# Fitting a nanobody to the charged helices of a DUF4936 protein

A lone alanine stands out in the helical site considered here, surrounded by arginines, aspartates and a glutamate. The target is a DUF4936 family protein from Pseudomonadota, possibly just one domain of it, and the binder is a 113-residue nanobody. All structures and binding outcomes come from a predictive model, and none has been measured.

Target sequence: MVSYYIYYRVRPDLAPSAARATLGALQAALARRTGVRGRLLHRADDAATFMEIYDDVSDADRFEDALRDEVDAHRADELLVPGTSRHMERFVPCA

Starting nanobody: DVQLQASGGGSVQAGGSLRLSCVASQNLLDDYIMGWYRQVPGSQRERVALIRDDFTKYAGSVEGRFTISRDNAKNSIYLQMNNLKPEDSAVYYCRAADRVDYWGQGTQVTVSS

The predicted pose of the binder on its target:
Amino acid sequence: MVSYYIYYRVRPDLAPSAARATLGALQAALARRTGVRGRLLHRADDAATFMEIYDDVSDADRFEDALRDEVDAHRADELLVPGTSRHMERFVPCA
Amino acid sequence: DVQLQASGGGSVQAGGSLRLSCVASQNLLDDYIMGWYRQVPGSQRERVALIRDDFTKYAGSVEGRFTISRDNAKNSIYLQMNNLKPEDSAVYYCRAADRVDYWGQGTQVTVSS
């Protein structure tokens, strides 16, 4: 099982509600397609820095394909500060 | 159950064109991510193009030469393949992806030099 932690900074010139609506629709599509429910957080000291969390994913390959599809389809990269990217970290249980 | 029927494959000389068609048995095009994949014997299937709503994306090796499109009235997607190269030779599959991935039967494209 893999847990995913995805973080990035959204452009400060976007309305915060518009960014959250796009990211929410992306996560809703992932939940519908994969059964994986994500969480969306922002840094306590920086409301423009977001974290998406997807815990205990059993079919990592299918989830990552769906994530790639939905990031593209929702144009999520267009929300980001120019020249930056979504950073993904993969974690597994320590044993 | 959903069925996808792909057609339009064939043999063509390098530099030529082909148009692939994929007809869905039900109206899927609004809800599913639709796409074309190709496979050469001994390799994994690779994504060639995808379409959802008005968004499209292409593999780098085909960008500028291939165009994916859809016709919702006919429950169909198409792949227009221009300036074909021998390395484009493969079996081409259409795909509809949501909770379940549906695959069409393959259609062979052969490009001779």

Numbering runs sequentially along each chain, with no antibody scheme. A script picks the swaps and makes them on the running best. At first that is the starting nanobody, which the model cannot place reliably on the target.

## 1. R52S and D98E

This variant combines R52S in CDR2 with D98E in CDR3, and it is predicted to bind less well than the start. One swap removes a positive charge and the other lengthens an acid. Neither design docks convincingly, so contacts cannot explain the difference, and the start remains the running best.

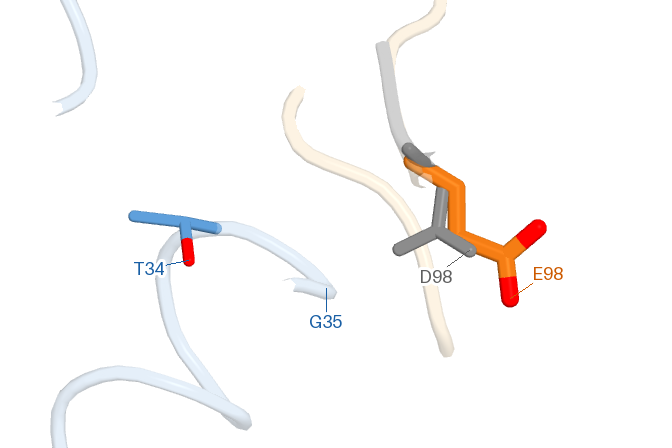
D98E near target T34 and G35, with the old binder overlaid on the new pose; in close-ups the old side chain is gray, the new one orange and the target's residues blue. Dashes in these pictures mark polar contacts in a single prediction; the discussion ignores those that don't recur across predictions.

## 2. D101R

The D101R variant is predicted to bind far more tightly than the running best. A definite pose emerges, with the new CDR3 arginine forming salt bridges to target D61 and D65 and lying against D65. An aspartate here would face its own charge, so the reversal probably turns repulsion into attraction. D101R is carried forward.

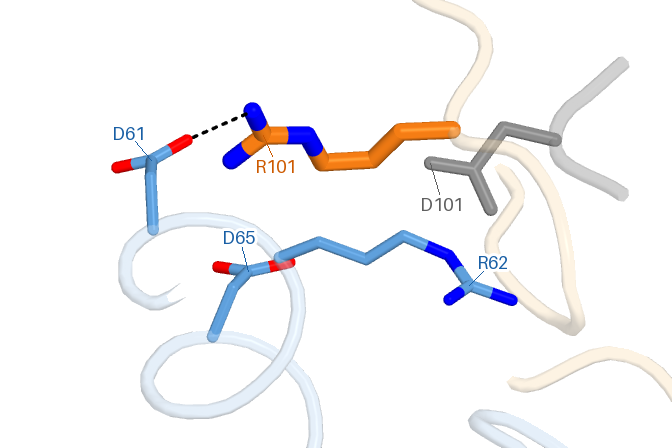
D101R with target D61, R62 and D65.

## 3. F55E

The predicted effect of F55E on target engagement is a large loss. In the running best, this CDR2 phenylalanine rests on target D72, A73 and R75; with glutamate, the pose is no longer dependable. Trading a nonpolar ring for an acid beside D72 plausibly costs both packing and charge compatibility.

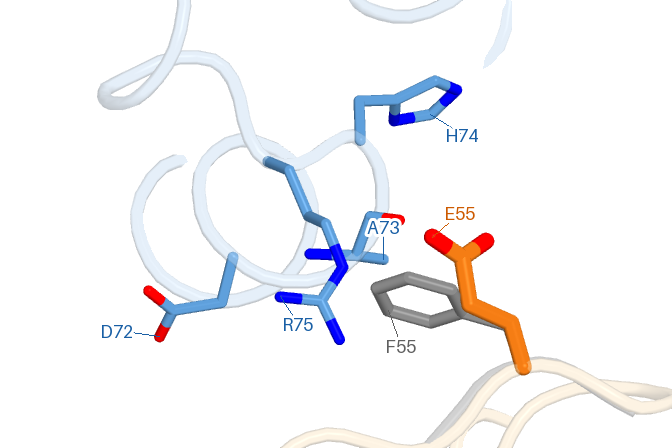
F55E overlaid on the earlier design's pose, with target D72, A73, H74 and R75.

## 4. F55L

Here the model is given F55L, which appears to impair binding severely. Leucine keeps the position hydrophobic, yet the nanobody no longer settles on the target. In this background, the ring's broad contact with target D72, A73 and R75 seems to need more than a smaller aliphatic group can offer.

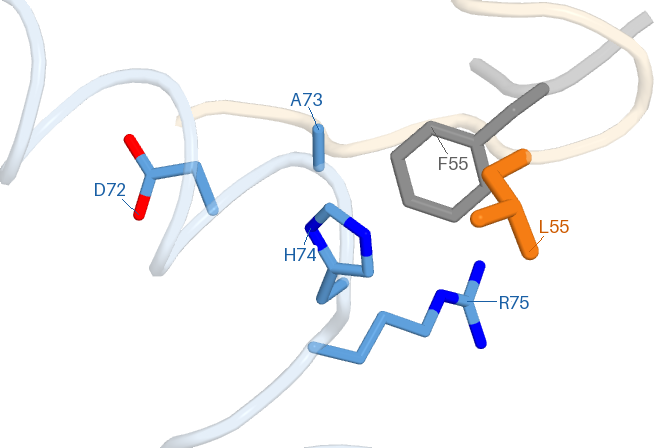
F55L with target D72, A73, H74 and R75.

## 5. R101K

With R101K, the complex is predicted to be weaker than the running best. Lysine keeps the salt bridge to target D65 but loses both the bridge to D61 and the close packing against D65. Arginine's broad guanidinium group probably spans the neighboring acids better than a single amino group, so R101 stays.

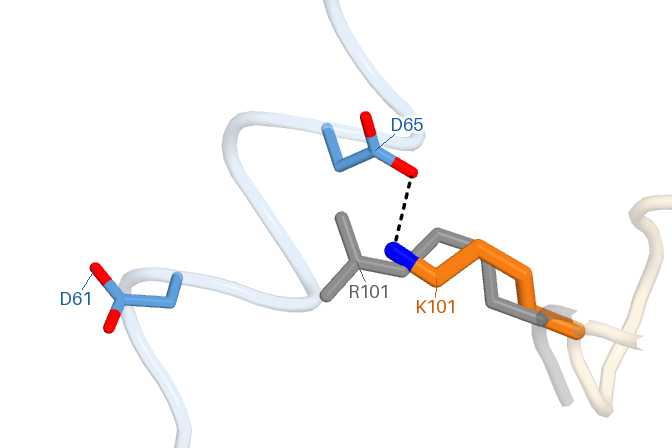
R101K with target D61 and D65.

## 6. D30S and R101D

For D30S together with R101D, modeled engagement falls sharply. Binder D30 in CDR1 has no lasting contact to give up, whereas R101 holds target D61 and D65. The pose dissolves, most likely because an acid again faces those acids, although D30S is not tested alone.

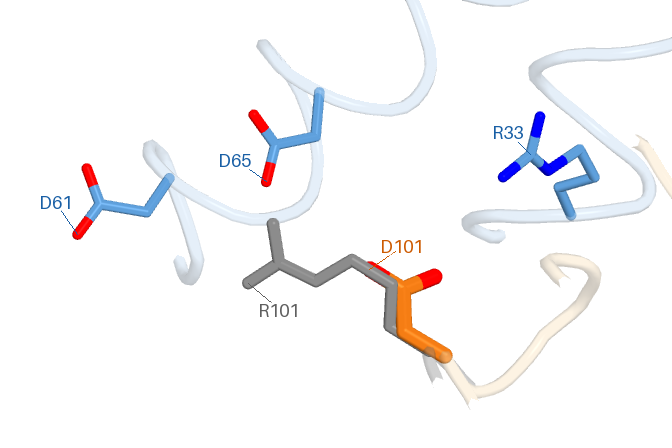
R101D with target R33, D61 and D65.

## 7. F55Q

The swap modeled next is F55Q, and it appears to weaken binding greatly. The ring's contacts with target D72, A73 and R75 give way to an uncertain placement. Glutamine is neutral, so glutamate's charge is unlikely to be the whole story at this position. Glutamate, leucine and glutamine all remove the flat aromatic surface this design seems to lean on.

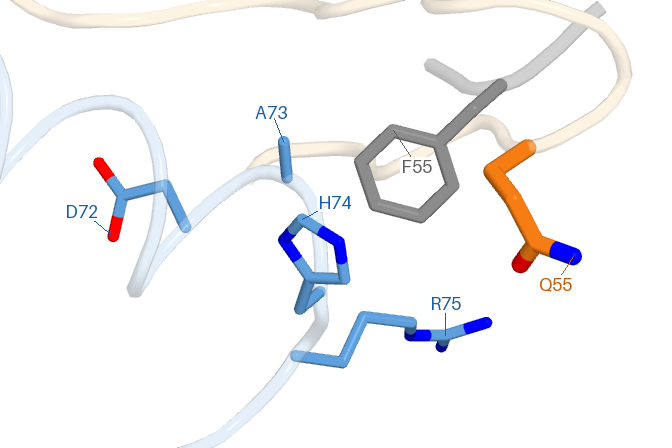
F55Q with target D72, A73, H74 and R75.

## 8. R99W

The R99W variant is expected to bind far less tightly than the running best. Binder R99 in CDR3 hydrogen-bonds to the backbone of target R32, lies along R33, and uses its own backbone to bond to R62. With tryptophan there is no reliable pose. Arginine's reach and hydrogen bonding apparently outweigh the cost of sitting near the positive charge of R32.

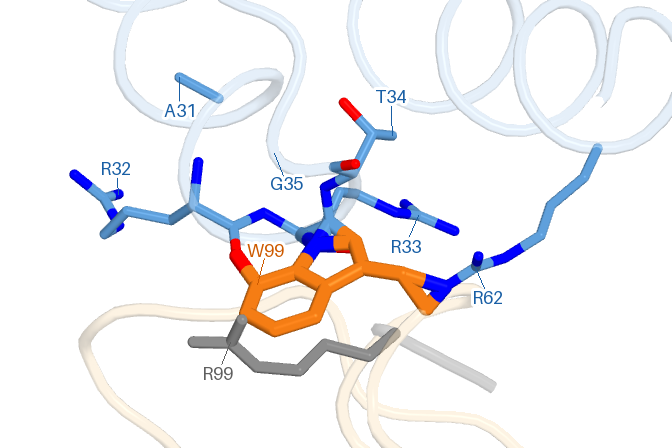
R99W with target A31, R32, R33, T34, G35 and R62.

## 9. D31Y and R52Q

Pairing D31Y with R52Q brings a large predicted drop in engagement. Binder D31 only grazes target R32, while binder R52 forms a salt bridge with E70 despite lying near R32 and R33. The variant has no settled placement. The lost bridge, the loss of an acid near R32 or the tyrosine's bulk could each contribute.

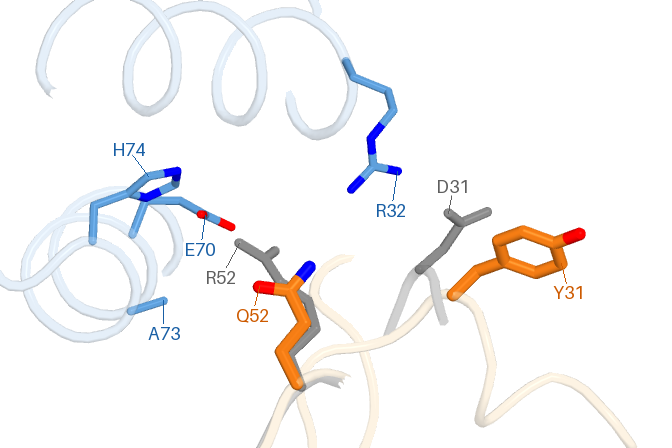
R52Q and D31Y overlaid on the earlier design's pose, with target R32, E70, A73 and H74.

## 10. D31I and I33F

This time the model sees D31I with I33F, and binding appears much impaired. Beforehand, binder D31 brushes target R32 and binder I33 sits against D69; afterward, the docking is unreliable. Both CDR1 swaps add hydrophobic bulk beside a charged surface, and this variant cannot tell us which is responsible.

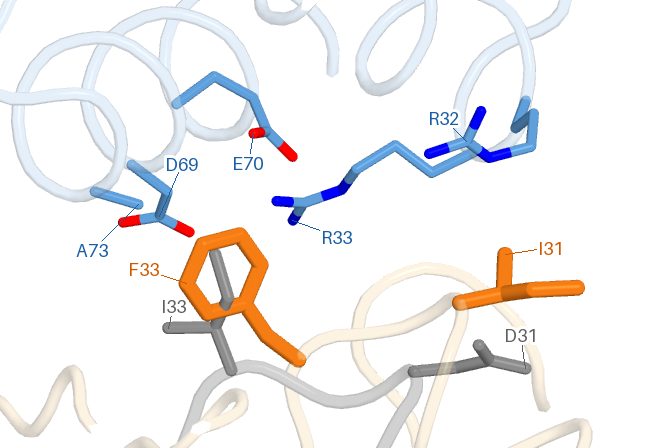
I33F and D31I with target R32, R33, D69, E70 and A73.

## 11. R95N

The R95N complex is predicted to hold less tightly than the running best. Binder R95 in CDR3 forms salt bridges with target D65 and D69, close to R33, whereas the shorter, neutral asparagine makes no sustained contact. Binder R101 now bridges to D69 and approaches R33, giving up its D61 bridge and its packing against D65. One arginine seems unable to cover the whole acidic stretch, so R95 stays.

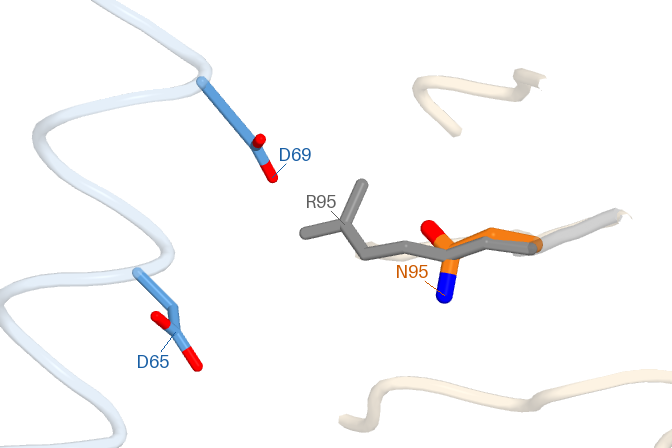
R95N with target D65 and D69.

## 12. F55I and K57L

With F55I and K57L together, predicted engagement is greatly reduced. The swaps remove the ring over target D72, A73 and R75, along with a lysine that lies against D72 and forms salt bridges with D72 and D77. No trustworthy pose remains. Either change could account for that, since CDR2 loses both aromatic surface and complementary charge.

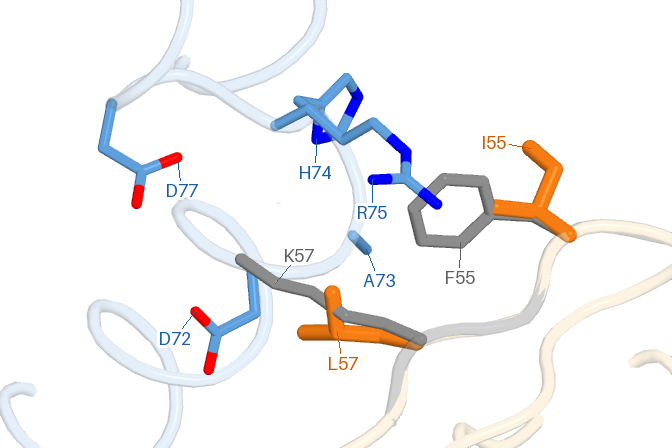
F55I and K57L overlaid on the earlier design's pose, with target D72, A73, H74, R75 and D77.

## 13. A97E

Modeling A97E suggests that it badly impairs binding. This CDR3 alanine makes only glancing contact with target R33 and D69, yet glutamate leaves the nanobody without a clear placement. A longer, negative side chain probably crowds the interface and repels D69, so light contact need not mean spare room.

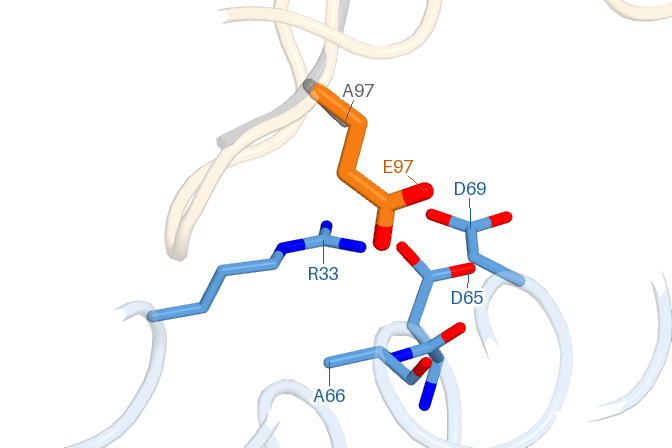
A97E overlaid on the earlier design's pose, with target R33, D65, A66 and D69.

## 14. I33F and T56V

The variant carrying I33F and T56V is predicted to bind more tightly than the running best. Where binder I33 meets only target D69, phenylalanine spreads across R33, D69, E70 and A73. Binder position 56 loses its backbone hydrogen bond to R75, L50 eases away from D72, and R52 loses both its E70 salt bridge and its unfavorable closeness to target R33.

The ring's wider footprint is the likeliest source of the gain, though neither swap is isolated. It also suggests that D31I was the liability in variant 10, unless T56V is what makes the ring acceptable. Both swaps are carried forward.

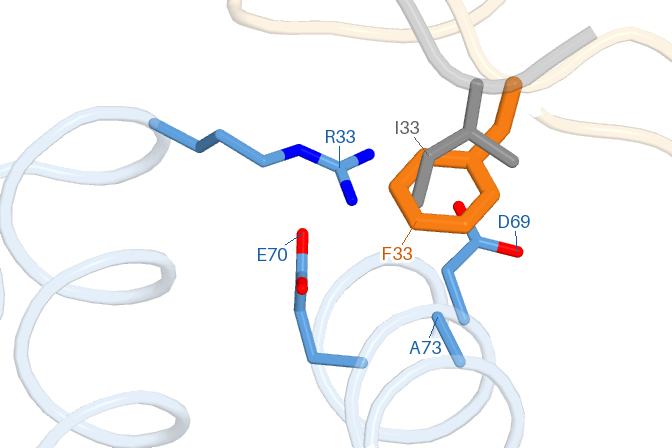
I33F with target R33, D69, E70 and A73.

## 15. K57Y

The computed effect of K57Y on engagement is a steep decline. In the running best, binder K57 lies against target D72 and forms a salt bridge with it; with tyrosine, the pose becomes uncertain. A slender, flexible cation probably suits this acidic spot better than a bulky neutral ring.

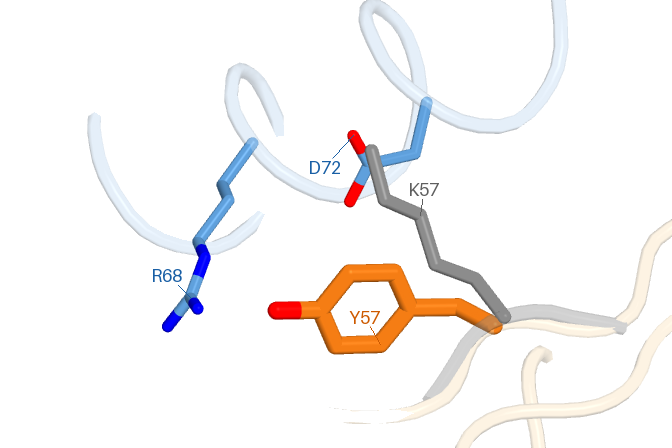
K57Y overlaid on the earlier design's pose, with target R68 and D72.

## 16. L50F

In this case the swap is L50F, and the modeled binding weakens. Binder L50 in CDR2 only skims target D69 and D72. Phenylalanine presses against D72, and binder F55 regains contact with R75. The added contacts do not explain the decline, and L50 is retained.

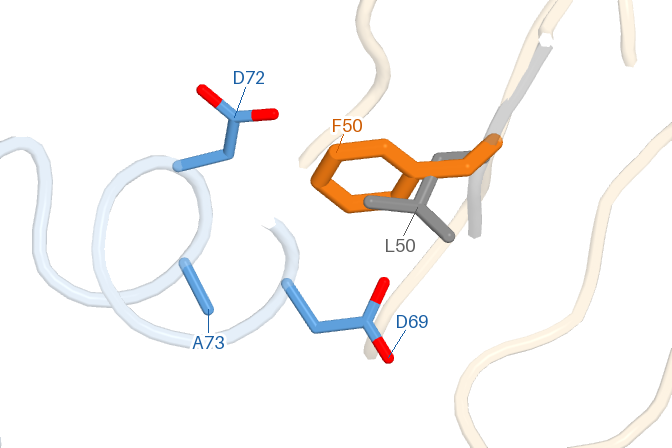
L50F with target D69, D72 and A73.

## 17. F55L

Made on the design that now carries F33 and V56, F55L is predicted to bind more tightly than the running best. Leucine covers target D72 and A73 just as phenylalanine does. Around it, binder framework residue Y37 now hydrogen-bonds to D65 and rests against it, and L50 closes onto D72. Binder K57 loses its D72 salt bridge, but binder R52 and R95 escape the like charges of target R32 and R33, respectively.

The same swap loses the pose in variant 4, so the background matters. Perhaps F33 now supplies enough packing near A73 that a smaller residue at 55 lets the interface settle more comfortably. F55L is carried forward.

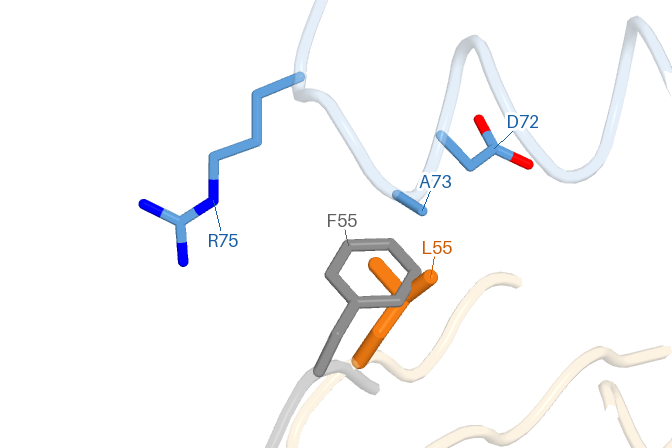
F55L with target D72, A73 and R75.

## 18. Y58L

With Y58L, predicted engagement is about the same as in the running best. Neither tyrosine nor leucine at this CDR2 position makes persistent contact with the target, which fits the lack of effect. The running best keeps Y58.

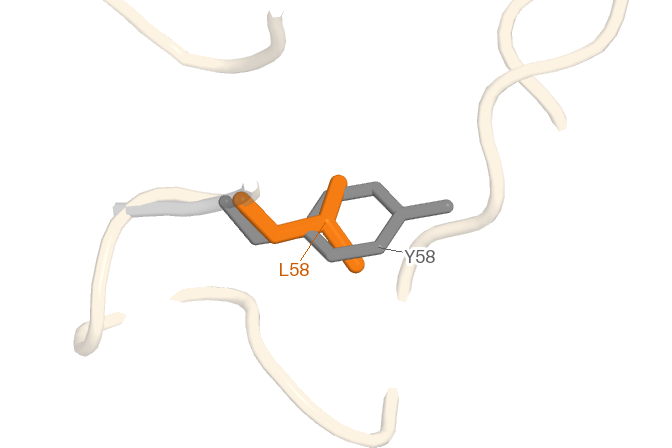
Y58L, with no target residue near enough to be drawn.

## 19. L50A and R99I

The model is given L50A with R99I, and binding appears to suffer heavily. Binder L50 lies against target D72, while R99 hydrogen-bonds to the backbone of R32 and, through its own backbone, to R62. The variant has no dependable pose. The result with R99W makes the lost arginine a plausible cause, but shortening L50 may also contribute, and neither swap is kept.

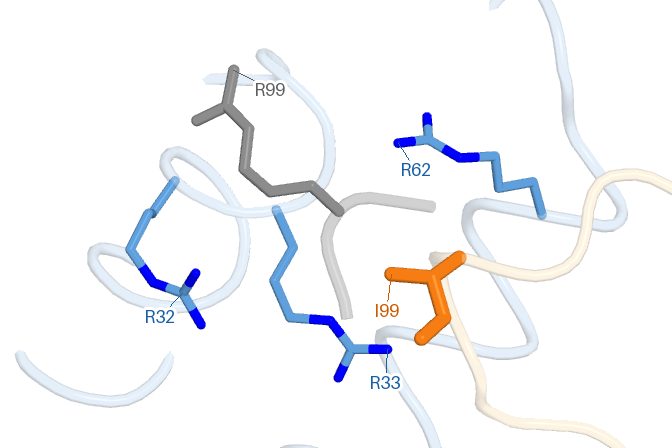
R99I overlaid on the earlier design's pose, with target R32, R33 and R62.

## The resulting design and what the target wants

The best design overall is variant 17, which carries I33F, F55L, T56V and D101R. It is predicted to bind far better than the start, with a confidently modeled interface.

Final nanobody: DVQLQASGGGSVQAGGSLRLSCVASQNLLDDYFMGWYRQVPGSQRERVALIRDDLVKYAGSVEGRFTISRDNAKNSIYLQMNNLKPEDSAVYYCRAADRVRYWGQGTQVTVSS

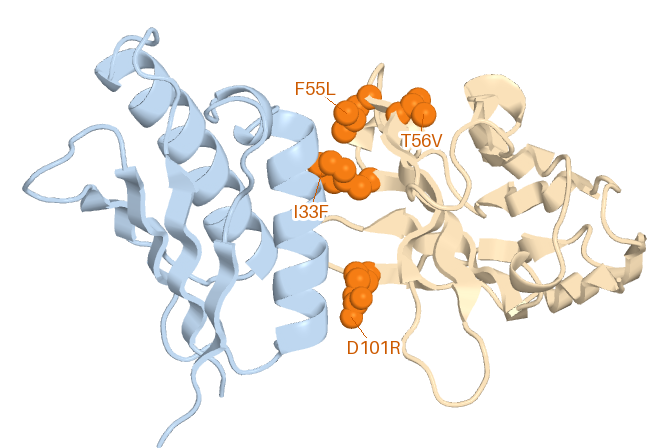
The whole final complex, with the target pale blue, the binder pale orange and side chains that differ from the start as orange spheres.

Above all, the predictions favor arginines facing the target's acidic stretch. Binder R101 pairs with D61 and D65, where lysine is a poorer substitute, and R95 pairs with D65 and D69. In the binder's framework, R47 bridges to D69 and D72 and Y37 hydrogen-bonds to D65, though neither is varied. At the target's basic edge, binder D98 pairs with R32, and R99 is favored despite its charge, probably for its hydrogen bond to the R32 backbone.

Around target A73, the predictions favor well-fitted nonpolar packing: phenylalanine at binder position 33 and leucine at 50 and 55. Leucine at 55 is preferred only with F33 and V56 present; without them, phenylalanine beats every replacement tried. Lysine remains the choice at binder position 57, beside target D72.

The predictions argue against acids at binder positions 55, 97 and 101, and against aromatic rings at 50, 57 and 99. Replacing binder D31 with a bulky residue also looks risky, though that is only tested alongside other swaps.